# A nanobody against holo-[acyl-carrier-protein] synthase

The target is bacterial holo-[acyl-carrier-protein] synthase: MMKQLGVDIVAVARIRTLGERYGERFLNRVYSASELSTCDRPDRWQCLAGRWAAKEAVIKLLPSRDLPTLREVEIAPGPEGAPIAVIRGTPWFNCSLSISHERDYAVAVAMVIQGEYGSMYESGDS

The starting nanobody: QVQLQESGGGLVQAGGSLRLSCAASGNRFSLYVMGWYRQAPGKEREFVAAIIGDTRTYYADSVKGRFTISRDNAKNTVYLQMNSLKPEDTAVYYCASAPPIYWGQGTQVTVSS

Predicted complex (target, then binder):
């Protein structure tokens, strides 16, 4: 089975500058209300940059003919804070996503572990 | 390891309602993302609904306004309330949990016209 990876890195200053310059019109074009609420905390711009990087990493895994916009890829907080990709309202359970950031940069990695429902019925799966 | 058991399926007339249940084994149920998928004969399994945490819910467009997902962490159970059922809702409904993804055995829902 082929595994696919997507990686993206985002400068926190880029997101801060765009957010501070263009305000809610910019933020609402990229982030859901839920994402903005999740990132309403002291490290807001790192949080938003991480989600931007995650959206881009997820999009790199998708077929090039019908790509979602950044807003259409929501990064929801999952169990214990683990991010979950939600594409056009559908959670993508087979996409493993990890986000890391520090003061200046955020990085995200997205990986497809299993590609098809058929693998769910292999021996040892029931 | 998580084991999932669906119940509540059956035959119902169009316009009717059914409530599916999915009991999960094991500890830390509240930490899992829970969802429902369905598969009609000759079609691929498709997303129906999911709940992340206690209140964050997601629905396929075809079921929005008719189906409601909920969970009861004390009983380690997720529910799918299906109202205003249509013949096109006929399928085997599968409960799923993540991470990692685990599937239940499925329960048949048949909606007759």

Numbering runs sequentially along each chain, not by an antibody scheme. All structures and binding effects here, however plausible, are predictions rather than measurements.

The binder surrounds target F93 with V33, framework Y37, and CDR3's A98 and I101. Binder F47, A50 and Y58 cover target P91, while I52 meets target I84. Around the edge, binder R56 and Y58 hydrogen-bond to target S34 and E74 respectively, and R28 forms a salt bridge with target E80.

Each candidate is made from the best design so far, the incumbent, and compared with it.

## 1. I101M

Problem: The I101M candidate and the starting design are predicted to bind about equally. True or false?

Solution: False; the candidate is predicted to bind better and becomes the incumbent. This CDR3 position touches target F93 before and after, although the binder shifts. Flexible methionine may adapt well to the ring, but the contacts alone do not explain the gain.

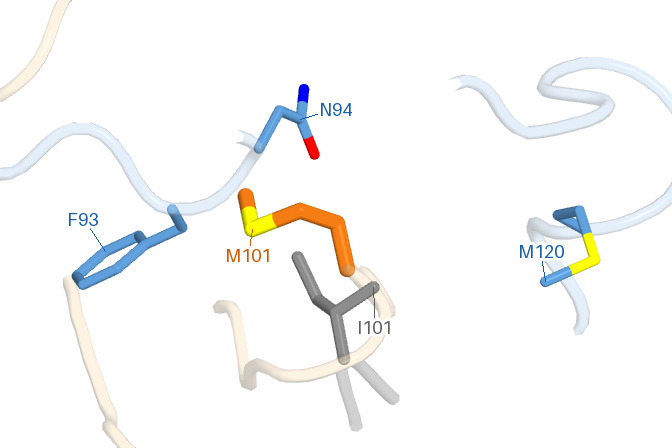
I101M near target F93, N94 and M120, with the old side chain gray, the new one orange and target residues blue. The close-ups each come from a single predicted structure, whose polar contacts are dashed; only those that persist from model to model count as bonds in the text.

## 2. A98I

Problem: Does A98I improve predicted binding?

Solution: No, it stays about the same, so the incumbent remains. The larger CDR3 side chain keeps target F93 and adds Y117. As the binder shifts, its Y32 gains target G78 and P79, V33 loses P79, and M101 trades F93 for Y117. Gains and losses seem to cancel.

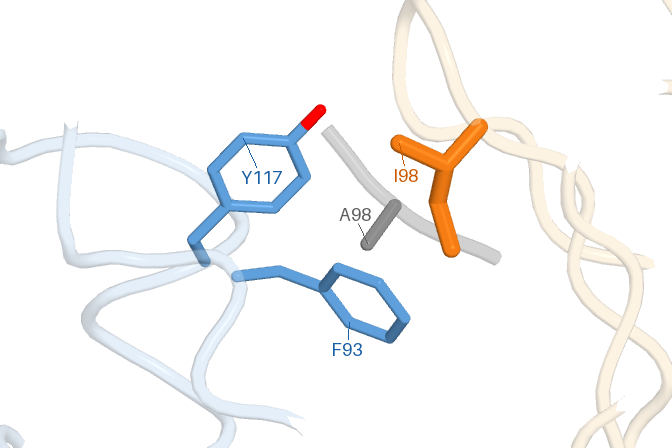
A98I beside target F93 and Y117.

## 3. Y32I/A96I

Problem: Where does Y32I/A96I land relative to the incumbent?

Solution: Far below it in predicted binding. In the incumbent, CDR1's Y32 only grazes target P79, and CDR3's A96 makes no lasting contact. The candidate cannot be placed reliably, so there are no new contacts to explain the drop.

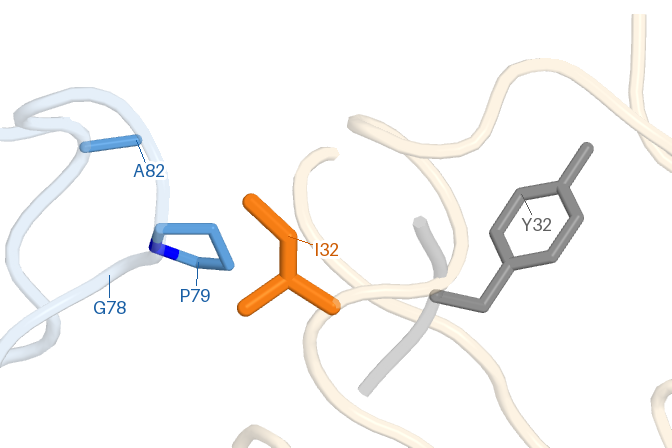
Y32I near target G78, P79 and A82.

## 4. Y58W/M101F

Problem: Y58W/M101F matches the incumbent in predicted binding. True or false?

Solution: False; it is predicted to bind far worse, with no dependable pose. CDR2's Y58 hydrogen-bonds to target E74 and rests against V86 and P91, while binder M101 touches target F93. Tryptophan lacks tyrosine's hydroxyl and both replacements add bulk, so either could be responsible.

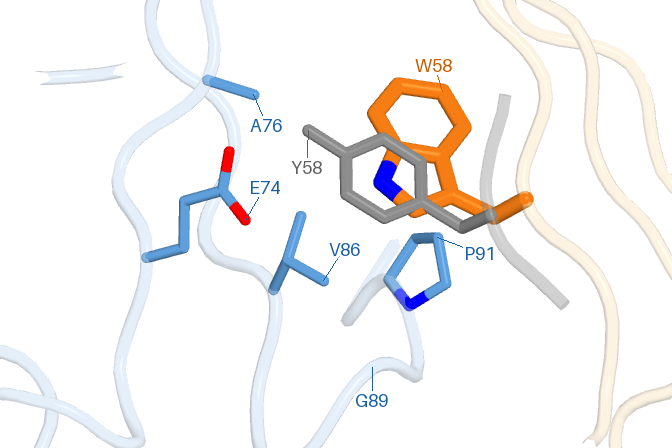
Y58W among target E74, V86 and P91.

## 5. R56K/M101F

Problem: Is R56K/M101F expected to bind better?

Solution: No, worse, and its placement is uncertain. CDR2's R56 hydrogen-bonds to target S34 and T38 and lies along P77. Lysine keeps the charge but loses the broad guanidinium group. M101F, beside target F93, now features in both this drop and the previous one, making it suspect without isolating it.

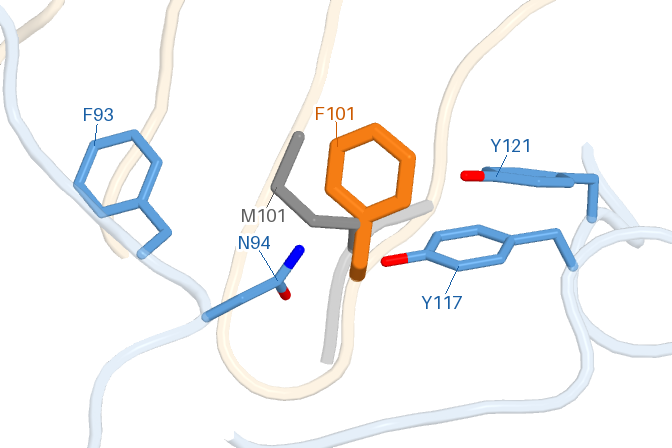
M101F laid onto the earlier design's pose, near target F93, N94 and Y117.

## 6. L31Y/I52Y

Problem: How does L31Y/I52Y compare with the incumbent?

Solution: Predicted binding falls far below it. CDR1's L31 leans against target E80, and CDR2's I52 against target I84. Large rings may crowd these spots, but no trustworthy pose emerges to show it.

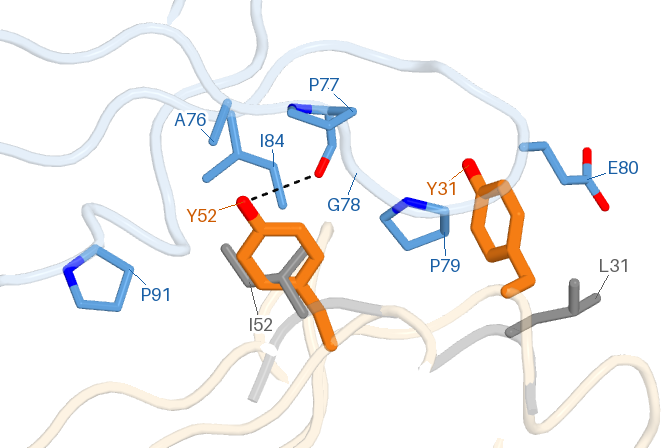
L31Y and I52Y near target P79, E80 and I84.

## 7. A98G/P99L

Problem: A98G/P99L and the incumbent are predicted to bind about equally. True or false?

Solution: False; the candidate is predicted to bind better and takes over. In CDR3, G98 only brushes target F93, which alanine contacted. But where proline made no lasting contact, L99 reaches target I84 and C95 and forms a backbone-to-backbone hydrogen bond with F93. The binder shifts: F29 and Y32 gain target P79, Y32 also gains G78, and V33 loses P79.

Leucine has the backbone NH that proline lacks, and glycine may help the loop bend, though neither mutation is tested alone.

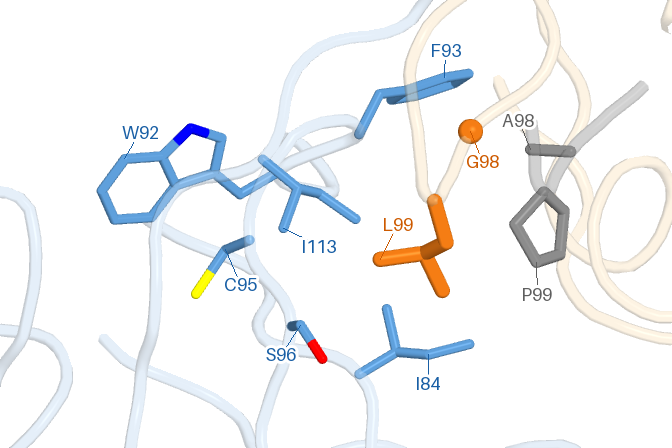
A98G and P99L near target I84, F93 and C95.

## 8. V33I/Y102Q

Problem: Does V33I/Y102Q raise predicted binding?

Solution: Yes, and both mutations carry forward. CDR1's I33 keeps valine's partners, target I84 and F93. CDR3's Y102 touched target G115 and E116, whereas glutamine just skims Y117. Binder L99 also loses target I84. Isoleucine may fill the hydrophobic patch more fully, but the contacts show no obvious gain.

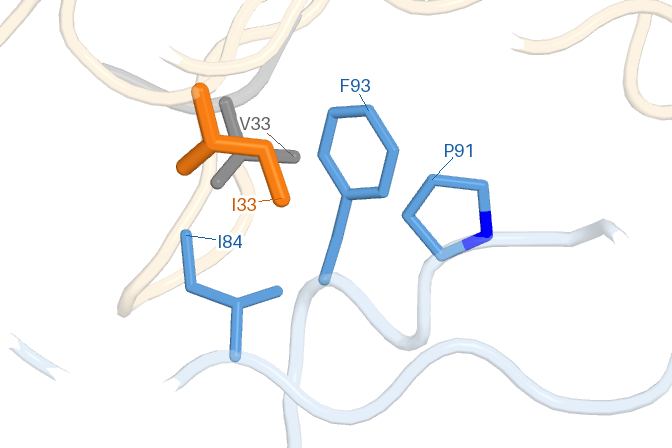
V33I beside target I84, P91 and F93.

## 9. Y32H/G98E/P100R

Problem: Where does Y32H/G98E/P100R fall relative to the incumbent?

Solution: Far below it in predicted binding, without a settled pose. Binder Y32 now lies against target P79 and I84, while G98 and P100 lightly touch target F93. New charges beside that nonpolar ring could be costly, as could changing the loop's glycine and proline; the effects cannot be separated.

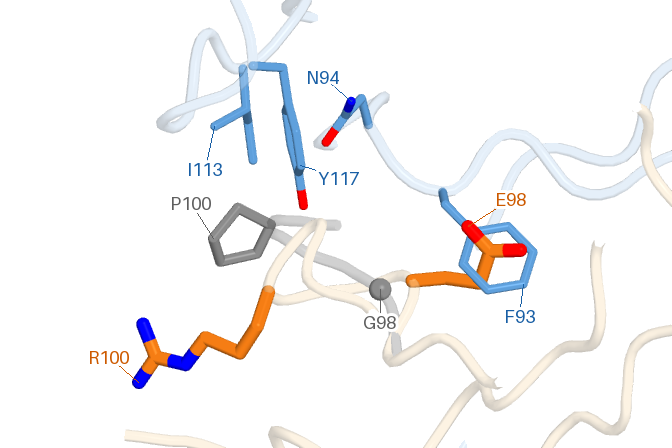
G98E and P100R laid onto the earlier design's pose, near target F93, N94 and I113.

## 10. A50T

Problem: A50T leaves predicted binding about unchanged. True or false?

Solution: False; predicted binding is far worse, and no reliable pose remains. CDR2's A50 sits against target P91 and F93. This mutation comes alone, so the drop belongs to it. The likely reason is a snug, nonpolar space with little room for a branched side chain bearing a hydroxyl.

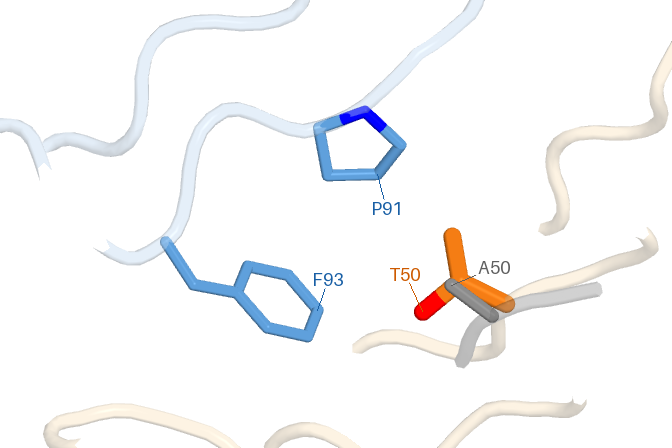
A50T beside target P91 and F93.

## 11. G53M/Y58Q/M101L

Problem: Should we expect G53M/Y58Q/M101L to bind better?

Solution: No, it is predicted to bind far worse and cannot be positioned with confidence. CDR2's G53 grazes target P79, and binder Y58 covers target V86, G89 and P91. Binder M101 touches target F93 and has a backbone hydrogen bond with N94. Losing tyrosine's flat surface is one possible cause among several.

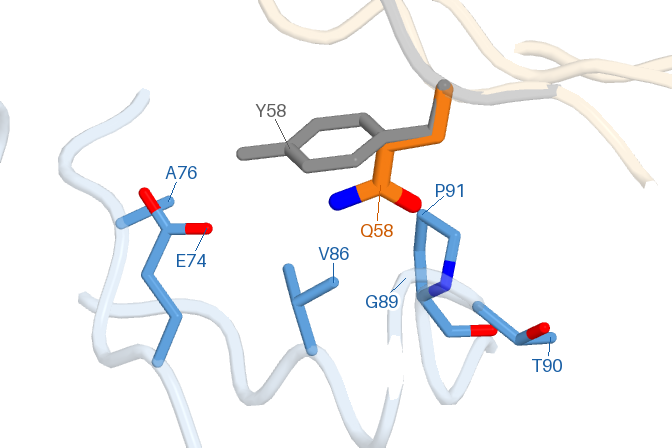
Y58Q laid onto the earlier design's pose, near target V86, G89 and P91.

## 12. Y58H/L99F

Problem: Where does Y58H/L99F stand against the incumbent?

Solution: Far below it in predicted binding. Binder H58 keeps target V86 and P91 but loses G89. F99 retains the backbone bond with target F93 and exchanges C95 for I84 and I113. Binder I33 gains target P91, while A96 loses F93. A smaller, more polar ring at 58 or a bulkier side chain at 99 may fit poorly, but these modest changes hardly explain so large a drop.

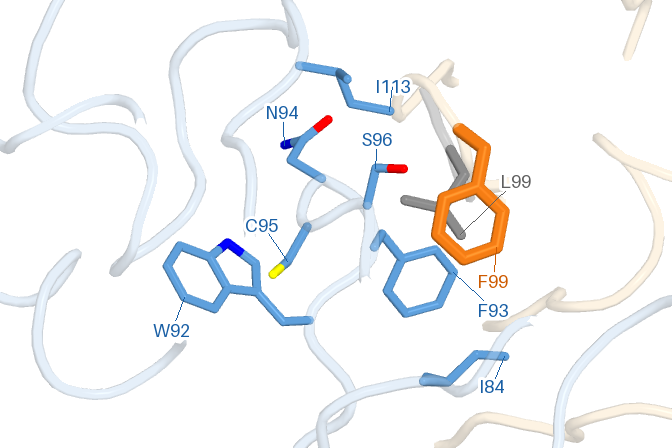
L99F among target I84, F93, C95 and I113.

## 13. Y32L/L99D

Problem: Y32L/L99D is computed to bind about as well as the incumbent. True or false?

Solution: False; it is predicted to bind worse. Binder L32 loses target I84 and only brushes P79. D99 keeps the backbone bond with target F93 but swaps contact with C95 for a hydrogen bond to S96. Binder M101 touches target N94 but loses its backbone bond there. Stripping water from aspartate may cost more than its new bond repays.

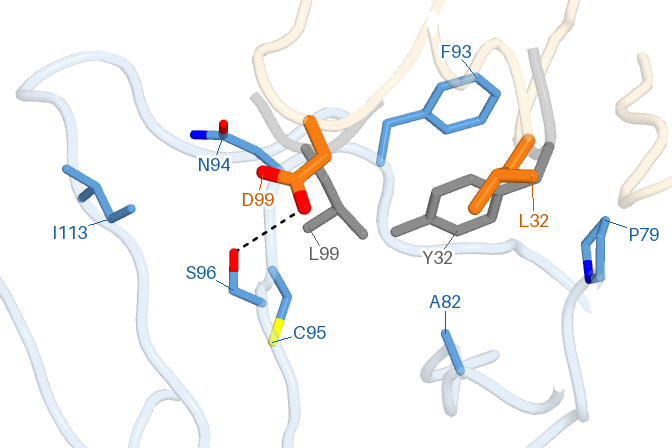
Y32L and L99D near target P79, C95 and S96.

## 14. I33R/Y59G

Problem: Does I33R/Y59G strengthen predicted binding?

Solution: No, it weakens it. Binder R33 still touches target I84 and F93, while CDR2's G59 gives up tyrosine's faint contact with target G89. Binder Y37 loses target F93, and L99 gains I113 but loses its backbone bond with F93. A charge in this hydrophobic patch may unsettle its neighbours, although glycine could also loosen the binder.

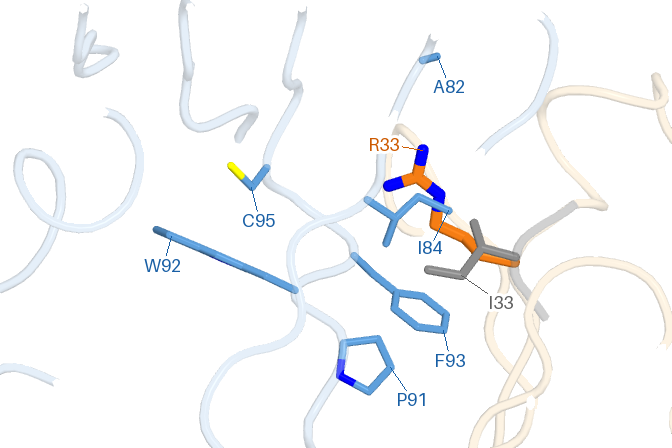
I33R among target I84, P91 and F93.

## 15. G35L/R56S

Problem: Where does G35L/R56S land relative to the incumbent?

Solution: Far below it in predicted binding, with no credible pose. CDR1's G35 lies just within reach of target F93, so leucine may crowd that ring. Serine is probably too short to reproduce binder R56's hydrogen bonds to target S34 and T38. Either could matter.

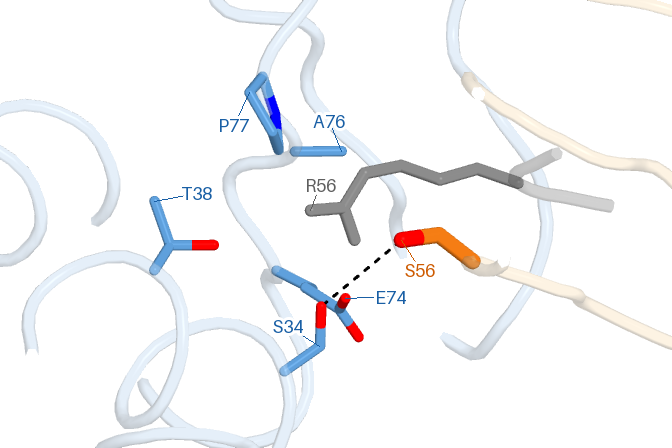
R56S near target S34, T38 and P77.

## 16. Y32I/A96I/M101I

Problem: Y32I/A96I/M101I and the incumbent are expected to bind about equally. True or false?

Solution: False; this candidate is predicted to bind better and becomes the incumbent. Binder I32 keeps target P79 and I84, and I96 keeps F93. I101, the original residue restored, loses the backbone bond to target N94 but touches F93, N94, Y117 and G118. Binder Y58 regains its hydrogen bond to target E74, and I33 gains P91 as I52 loses it.

Y32I/A96I fared far worse in candidate 3. The remodelled CDR3, I33 or the return of I101 may account for the reversal: a mutation's value depends on its surroundings.

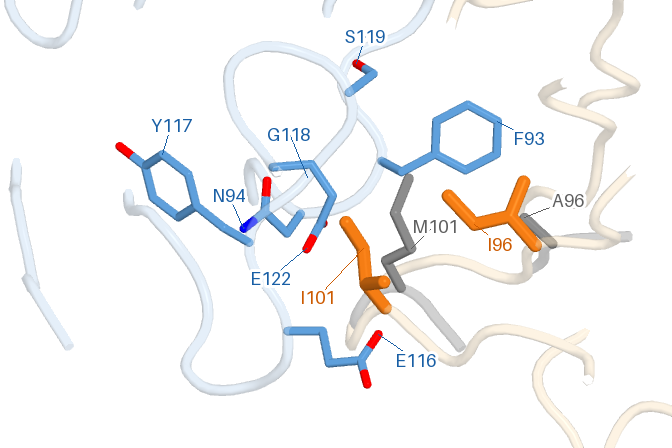
A96I and M101I near target F93, N94, Y117 and G118.

## 17. I32V

Problem: Does I32V improve predicted binding?

Solution: No, it stays about the same, and the incumbent remains. The shorter side chain no longer holds contact with target P79 or I84. Binder I52 gains target P91, while Y58 stops resting against E74. Position 32's contacts therefore seem to contribute little here.

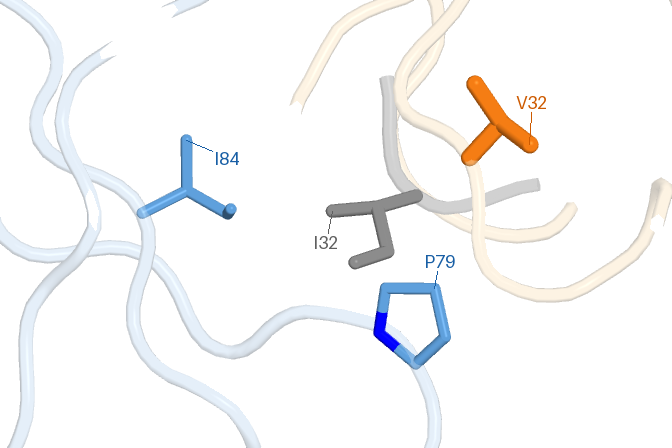
I32V near target P79 and I84.

## What this target wants

The best design overall is candidate 16: QVQLQESGGGLVQAGGSLRLSCAASGNRFSLIIMGWYRQAPGKEREFVAAIIGDTRTYYADSVKGRFTISRDNAKNTVYLQMNSLKPEDTAVYYCISGLPIQWGQGTQVTVSS

It carries Y32I, V33I, A96I, A98G, P99L and Y102Q, has a confidently modelled interface, and is predicted to bind far better than the starting design.

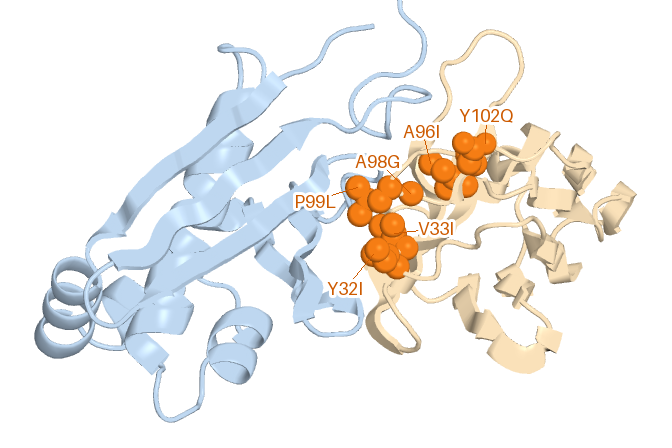
The whole final complex, with the target pale blue, the binder pale orange and side chains that differ from the start as orange spheres.

The predictions favor a hydrophobic enclosure for target F93, built from binder I33, Y37, A50, I96 and I101. Target P91 is covered by binder I33, F47, A50 and Y58, and target I84 by I32 and I52. Position 50 appears to need a small nonpolar side chain, whereas 32 accepts isoleucine or valine.

In CDR3, they favor G98 paired with L99, whose backbone hydrogen-bonds to target F93. At the edge, they favor keeping binder R56 for target S34 and Y58 for target E74, since every candidate replacing either fares worse, though always alongside other mutations.

The clearest thing to avoid is threonine at 50. More tentatively, the predictions disfavor new charges around target F93, leucine at binder position 35, and added aromatic rings at 31, 52, 99 or 101.